# Maturing a nanobody against Tudor domain-containing protein 7

The target is Tudor domain-containing protein 7, a protein associated with RNA granules in germ cells; the stretch used here may be only one domain of it. The binder is a nanobody, a single antibody domain that reaches its target mainly through three loops, CDR1, CDR2 and CDR3. Both chains are numbered sequentially from their first residue, so the nanobody numbers do not follow an antibody scheme.

Target sequence: ENLYFQGMLEGDLVSKMLRAVLQSHKNGVALPRLQGEYRSLTGDWIPFKQLGFPTLEAYLRSVPAVVRIETSRSGEITCYAMACTETAR

Starting nanobody: QVQLVQSGGGLVQAGGSLRLSCAASVRDLIIISMGWYRQAPGKQRELVADIYLRGSTKYADSGKGRFTISRDNAKNTVYLQMNRLKPEDTAVYYCHALLLGDGVFSAWGQGTQVTVSS

Here is the predicted structure of the unmutated complex.
Amino acid sequence: ENLYFQGMLEGDLVSKMLRAVLQSHKNGVALPRLQGEYRSLTGDWIPFKQLGFPTLEAYLRSVPAVVRIETSRSGEITCYAMACTETAR
Amino acid sequence: QVQLVQSGGGLVQAGGSLRLSCAASVRDLIIISMGWYRQAPGKQRELVADIYLRGSTKYADSGKGRFTISRDNAKNTVYLQMNRLKPEDTAVYYCHALLLGDGVFSAWGQGTQVTVSS
């Protein structure tokens, strides 16, 4: 047990780290690169299976307050930080 | 918000060992990683070792196999065990923390001198 986070659920911690990763990439992060960027910041992978999801994409779609997902016509997925307000556009 | 207080260091003969400690005092911040950098006279500060949130570690080549980073989560403290010390390890060692508040930022300890004599 990591006592640094005893007052915080593991999912909340992952959400905060994911937000930090995405906020540092204003042009978005392609889905295939997201785990690498997350690991670069945190030293760990996004633990989507431990959080109860069969795929990374399923987890990301479960946190729309954190991640905005855009899919291109060719099916490519890009992830962006979810803005706290509608000020971005 | 954050204070990093180092202890340990000093003078040691070549082949000896030292253990550095760094206690973090943080409020309303997440510690992403903690570790040590070192700076010898006339050189740039360089990474020695990091330990991340979930316990994964990273070591610079210069100390690999001789240095071990660890932590005590109950005390919010990280340790650097330095074995088989060489004169080339002489430097000021700085505790470092990578923190998440509103954004990501670094905090540094005060530094401690490690001197390895032949």

No molecule described here was made or tested: the structures and the binding effects alike are computer predictions.

The site combined helical and loop surface. Leu13, Lys16, Met17 and Ala20 of the target lay in helices, as did Leu41 and Thr42, while Phe5, Gly43 and Asp44 lay in loops. In the starting model, CDR1 placed Ile30 against the target's Leu13 and Lys16, and Ile32 against its Met17 and Leu41. In CDR2, Tyr52 met the target's Thr42 and Gly43, Arg54 formed a salt bridge with Glu10, and the Ser56 side chain hydrogen-bonded to the backbone of Gly43. In CDR3, Leu100 rested on Lys16 and Ala20, and Val104 on Leu41.

Each variant below added one mutation to the current lead, the best design so far. A mutation was carried forward only if its variant was predicted to beat that lead.

## Leu53→Ile

Leu53, in CDR2, lay against two nonpolar target residues, Phe5 and Leu13. The mutation to Ile kept the side chain nonpolar and the same size but moved its branch point closer to the backbone.

The variant came out ahead in the prediction and became the current lead. Ile53 touched the same target residues, Phe5 and Leu13, so the contacts do not explain the gain.

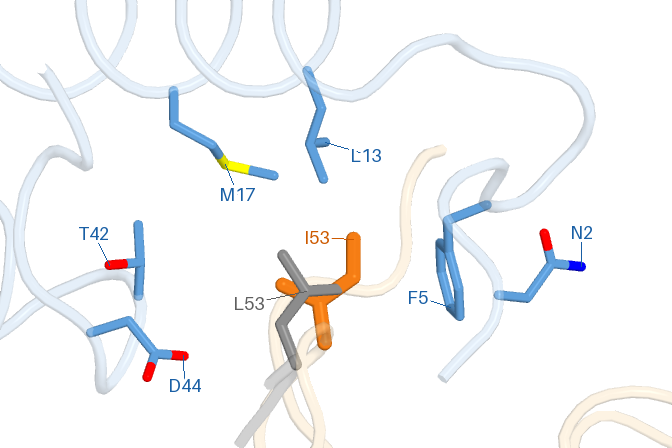
Leu53→Ile beside the target's Phe5, Leu13 and Met17, with the old side chain in gray, the new one in orange and the target's residues in blue. Only one of the repeated predictions is pictured each time, with dashes for its possible hydrogen bonds; the description keeps to bonds found in a majority of the models.

## Leu100→His

Leu100, in CDR3, rested on the target's Lys16 and Ala20. His brought a polar ring to the same place.

This variant was predicted to bind worse than the current lead, so Leu100 stayed. His100 still met Ala20 and gained a hydrogen bond to the target's Gln23, but it lost contact with Lys16. Elsewhere, Ile30 picked up contact with Met17. Probably the new polar contact did not make up for the nonpolar side chain that was lost.

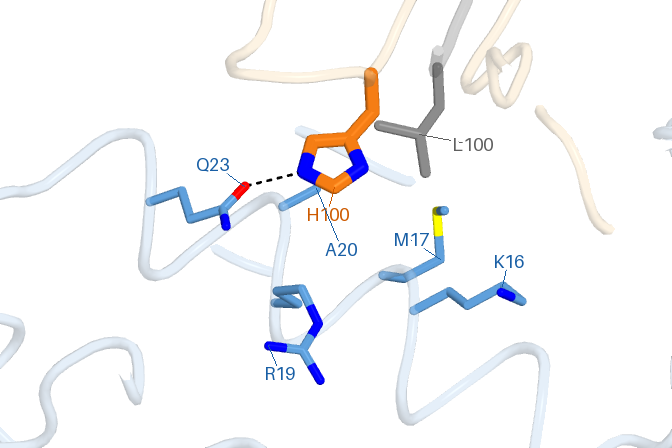
Leu100→His near the target's Lys16, Ala20 and Gln23.

## Leu98→Pro

Leu98, also in CDR3, made only slight contact with the target's Leu41. Pro is nonpolar too, but its ring closes back onto the backbone and limits how the chain can bend.

The prediction put this variant far behind, and Leu98 was retained. Pro98 had no lasting contact with the target, while Ile53 newly touched Tyr4. Losing such a minor contact seems too little to account for so large a drop; a loop made stiffer by Pro is a possible cause, though the contacts cannot confirm it.

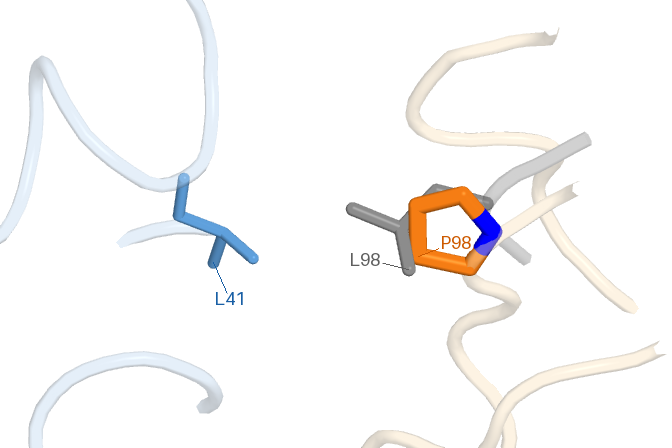
Leu98→Pro near the target's Leu41.

## Leu29→Thr

Leu29 sat in CDR1, at the edge of the interface, where it just brushed the target's Gln6. Thr is smaller and more polar.

Binding was predicted to be severely impaired, and the current lead kept its Leu29. Thr29 made no stable contact with the target, the modelled pose shifted, and neighboring Ile30 lost its contact with Lys16. Leu29 may matter more for supporting its own loop than for touching the target, but that is only an inference.

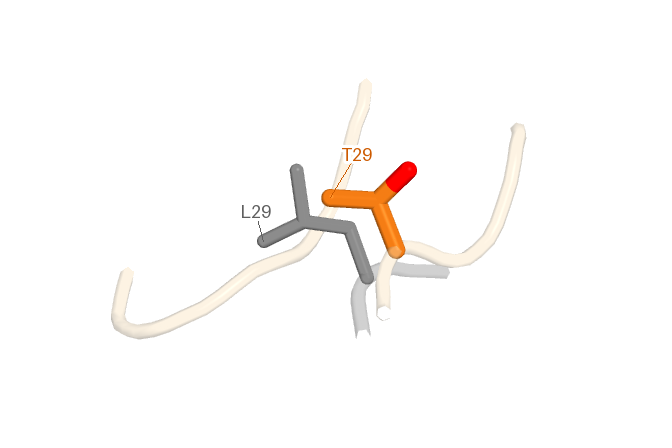
Leu29→Thr, with no target residue close enough to be drawn.

## Arg54→Phe

Arg54, in CDR2, formed a salt bridge with the target's Glu10 and also lay against Asp44. Phe exchanged that positive charge for an aromatic, nonpolar ring.

The variant was superior by the score, and Phe54 was carried forward. The pose shifted, and Phe54 now lay against the target's Leu13, Val14, Met17, Thr42 and Asp44. A likely reason is that an aromatic ring suits the nonpolar Leu13, Val14 and Met17 better than a charged side chain does, enough to outweigh the lost salt bridge.

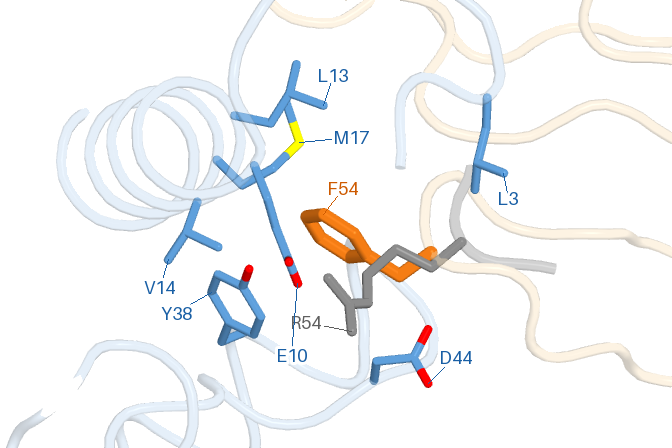
Arg54→Phe among the target's Glu10, Leu13, Val14, Met17 and Asp44.

## Ile31→Arg

In the current lead, Ile31 of CDR1 lay against the target's Tyr4. Arg is longer and carries a positive charge.

This mutation was predicted to improve binding, and the variant became the current lead. The pose shifted again. The backbone of Arg31 formed a hydrogen bond to the target's Gln6, and its side chain lay against the same residue. Tyr52 also gained contact with Leu41, and Phe54 with Phe5. The new hold on Gln6 probably contributed, but with several contacts changing at once its share cannot be separated out.

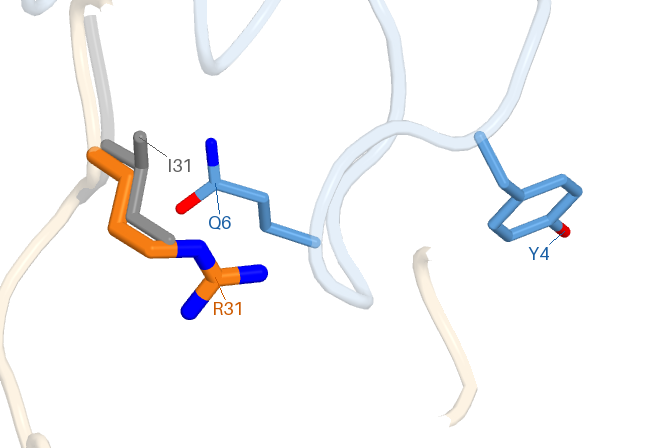
Ile31→Arg beside the target's Tyr4 and Gln6.

## Ile30→Gly

By this stage Ile30, in CDR1, was packed among the target's Met8, Leu13 and Lys16. Gly has no side chain beyond a hydrogen atom.

The variant was far inferior by the score, and Ile30 was kept. Gly30 had only a faint contact with Gln6. Leu100 gained contact with Lys16, but Tyr52 lost Leu41. The simplest explanation is the missing nonpolar side chain, which had filled the space beside Met8 and Leu13.

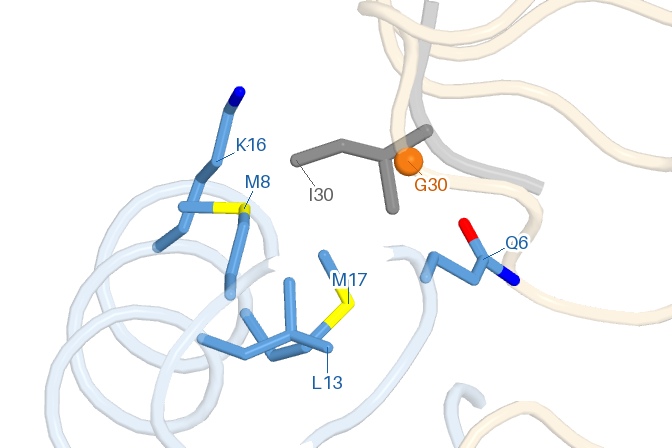
Ile30→Gly near the target's Met8, Leu13 and Lys16.

## Arg31→Tyr

Arg31, introduced earlier, held the target's Gln6 through a backbone hydrogen bond and side-chain contact. Tyr replaced its flexible, charged side chain with an aromatic ring.

The prediction placed this variant behind the current lead, so Arg31 remained. Tyr31 had no settled contact with the target, and the hydrogen bond to Gln6 disappeared, although framework residue Asn73 newly touched Tyr4. Losing the hold on Gln6 is the likely cause.

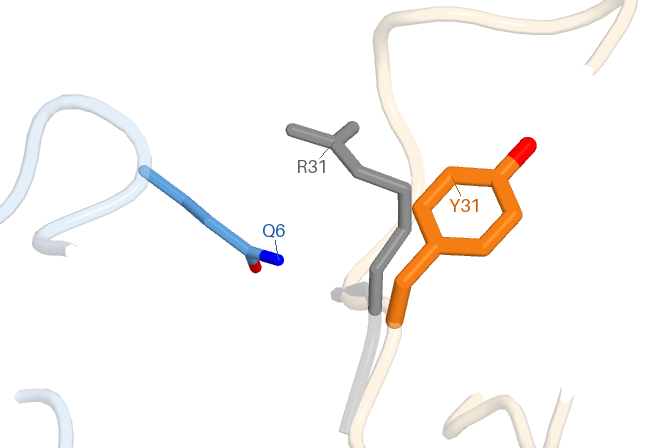
Arg31→Tyr near the target's Gln6.

## Leu100→Glu

In the current lead, Leu100 touched the target's Ala20. Glu put a negative charge at this CDR3 position.

The score barely moved: the variant was predicted to bind about as well as the current lead, and Leu100 was kept. Glu100 lay against Met17 instead of Ala20, and Ile53 gained contact with Thr42. The nearby positive charge of the target's Lys16 may make Glu tolerable here, although the model showed no salt bridge between them.

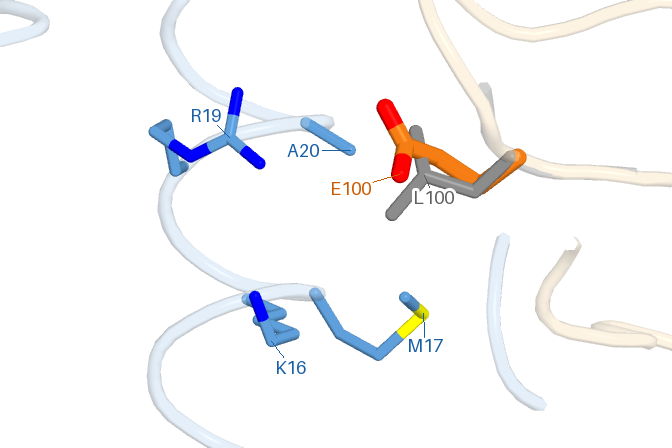
Leu100→Glu near the target's Lys16, Met17 and Ala20.

## Ser56→Trp

Ser56, at the far end of CDR2, used its small side chain to hydrogen-bond to the backbone of the target's Gly43 and to Asp44. Trp is the largest of the standard side chains.

Binding was predicted to be much worse, and Ser56 stayed in place. Trp56 lay against Gly43 and Asp44 and kept a hydrogen bond to Asp44, but the one to Gly43 was lost. Around it, Ile53 gained Phe5 and Met17, Leu100 gained Lys16, and Phe54 gave up Thr42. Because the variant had plenty of contacts, contact alone does not explain the fall; the bulk of Trp may have forced an unfavorable fit.

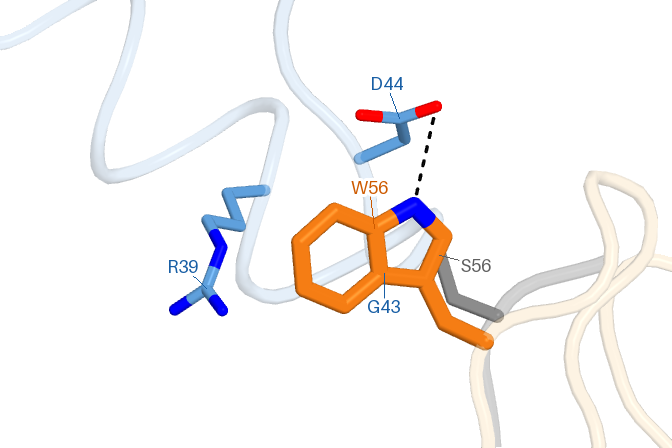
Ser56→Trp near the target's Arg39, Gly43 and Asp44.

## Arg31→Thr

Position 31 came up again, with Arg31 still bonded through its backbone to the target's Gln6 and lying against it. Thr is polar but much shorter, and uncharged.

This variant, too, came out behind in the prediction, and Arg31 was retained. Thr31 had no firm contact with the target, and Phe54 lost Phe5. The shorter side chain probably could not maintain the contact with Gln6.

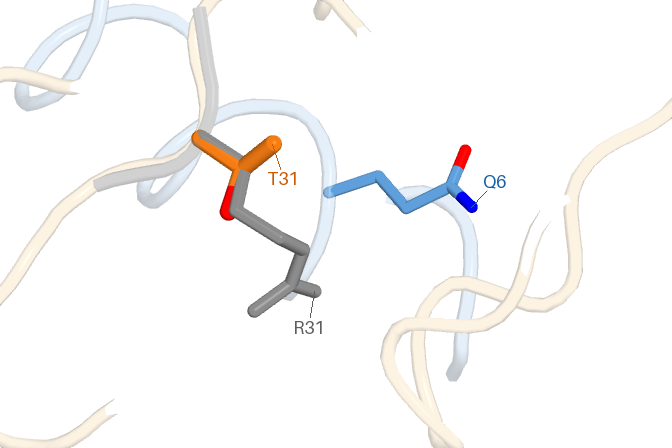
Arg31→Thr near the target's Gln6.

## Ile30→His

Ile30 still lay against the target's Met8, Leu13 and Lys16. His offered a ring of moderate size, but a polar one.

The predicted loss was large, and the current lead was unchanged. His30 kept Leu13 but lost Met8 and Lys16. The damage spread to its neighbors: Arg31 lost both its hydrogen bond to Gln6 and its side-chain contact there, and Phe54 lost Phe5. A polar ring is probably a poor match for a spot lined by Met8 and Leu13.

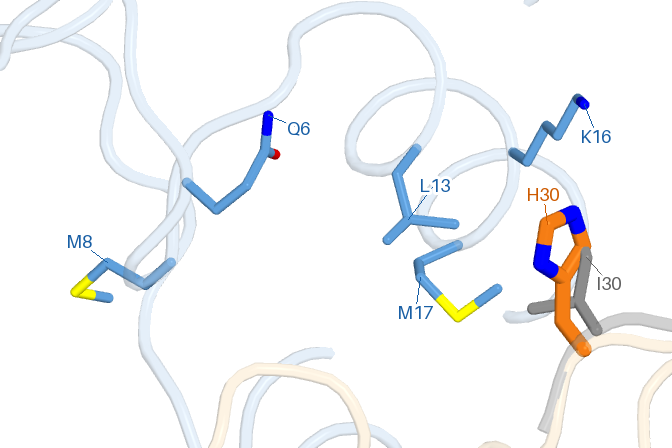
Ile30→His near the target's Met8, Leu13 and Lys16.

## Ile32→Trp

Ile32, in CDR1, lay against the target's Met17 and Leu41. Trp is also largely nonpolar, but far bulkier.

The variant was predicted to bind far worse, and Ile32 remained. The model did not settle on a trustworthy placement of the binder, so there are no new contacts to interpret. Trp may simply be too large for the space beside Met17 and Leu41.

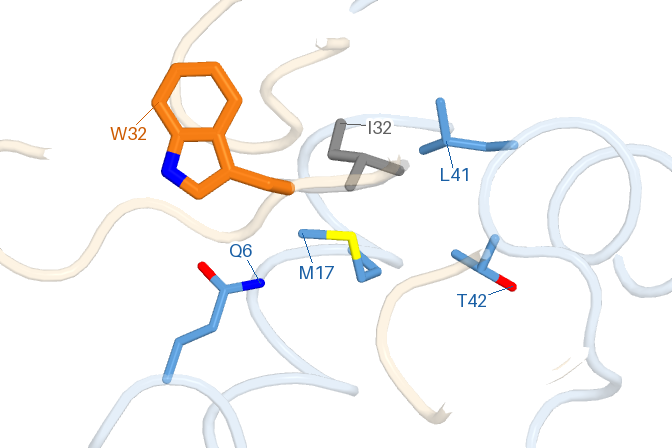
Ile32→Trp near the target's Met17, Leu41 and Thr42, with the variant laid onto the earlier design's pose.

## Ser56→His

Ser56 again started with its side-chain hydrogen bonds to the backbone of Gly43 and to Asp44. His is larger than Ser but much smaller than Trp.

The prediction separated this variant from the current lead by almost nothing, and Ser56 was kept. His56 lay against Gly43 without either hydrogen bond. The contact made by its ring may have offset their loss, which suggests that those bonds are not indispensable in the model.

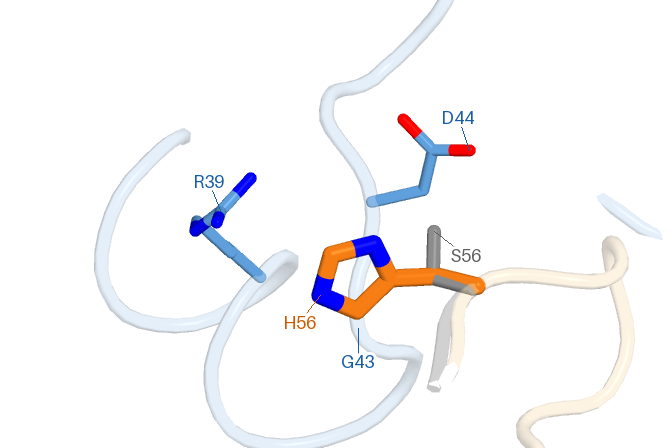
Ser56→His near the target's Arg39, Gly43 and Asp44.

## Arg31→Lys

Arg31 still held the target's Gln6 by backbone and side chain. Lys keeps the positive charge and much of the length, making this the mildest of the replacements at position 31.

Even so, the mutation was predicted to impair binding, and Arg31 stayed. Lys31 made no steady contact with the target; Tyr52 lost Leu41, and Phe54 lost Phe5. Positive charge alone, it appears, does not reproduce what Arg does here.

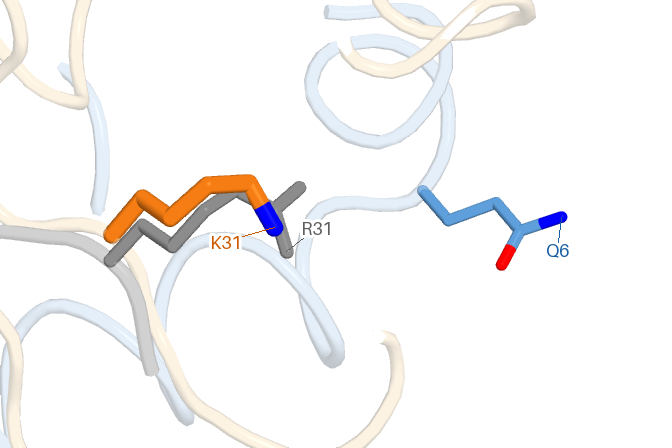
Arg31→Lys near the target's Gln6.

## Ile53→Phe

Ile53, now lying against the target's Gln6 and Leu13, was replaced by the larger, aromatic Phe.

The variant fell far behind in the prediction, and Ile53 was kept. Phe53 itself touched more of the target, reaching Phe5 and Met17 as well as Gln6 and Leu13, and Leu100 gained Lys16. Yet Arg31 lost its hold on Gln6, and Ile32 lost Met17. The larger ring probably gained its own contacts at its neighbors' expense.

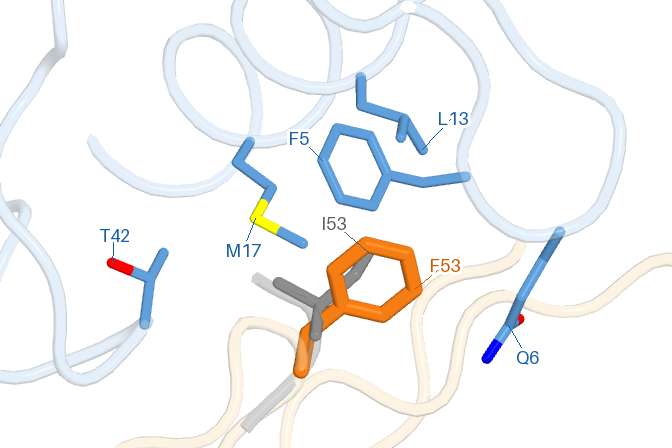
Ile53→Phe among the target's Phe5, Gln6, Leu13 and Met17.

## Ile32→Ser

Ile32 occupied its place against the target's Met17 and Leu41. Ser is small and polar.

Binding was predicted to be far worse, so the current lead stood. Once more the model gave no reliable pose, leaving no contacts to compare. Ser probably offers too little nonpolar surface for Met17 and Leu41.

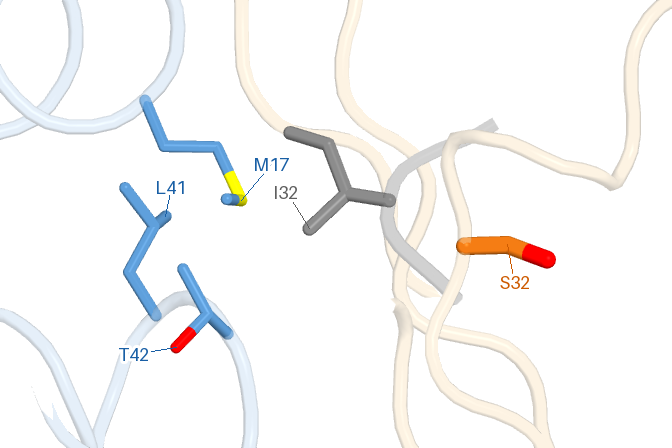
Ile32→Ser near the target's Met17, Leu41 and Thr42.

## The overall best design

The best design carried Leu53→Ile, Arg54→Phe and Ile31→Arg, and was predicted to bind far better than the starting nanobody. The model was confident of its interface.

Final nanobody: QVQLVQSGGGLVQAGGSLRLSCAASVRDLIRISMGWYRQAPGKQRELVADIYIFGSTKYADSGKGRFTISRDNAKNTVYLQMNRLKPEDTAVYYCHALLLGDGVFSAWGQGTQVTVSS

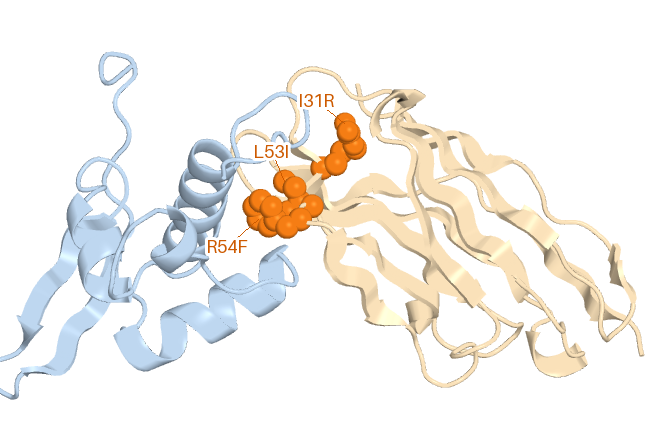
The whole final complex, with the target in pale blue, the nanobody in pale orange and the side chains that differ from the start as orange spheres.

## What this target wants from a binder

The predictions favor a nonpolar core built from CDR1 and CDR2. At positions 30 and 32 they favor Ile, which faces the target's Met8, Leu13 and Lys16 in one case and Met17 and Leu41 in the other. Gly and His at 30, and Trp and Ser at 32, were all predicted to be far worse, so these positions are best left nonpolar and of medium size.

Position 53 also favors Ile: slightly reshaping Leu helped, while Phe was strongly disfavored. Position 54, by contrast, favors Phe over Arg, with the ring covering the target's Leu13, Val14 and Met17. An aromatic side chain can therefore suit one position and fail at the next.

At position 31 the predictions favor Arg, which held the target's Gln6. Ile, Tyr, Thr and Lys all ranked lower, though the poses and neighboring contacts often changed too, so the benefit cannot be credited to that one contact.

Position 56 favors something small or moderate: Ser and His were nearly equal, and Trp was far worse. Position 100 is more forgiving. Leu was preferred to His in an early lead, and Glu matched Leu in a later one. Leu29 and Leu98 barely touched the target, yet Thr and Pro there were heavily penalized, so residues at the edge of the interface deserve care. Tyr52 and Val104 also made contacts but were never varied, so their importance remains open.

Above all, the predictions advise against judging a mutation by its own contacts alone. Phe53 and Trp56 both touched the target well and still ranked far behind.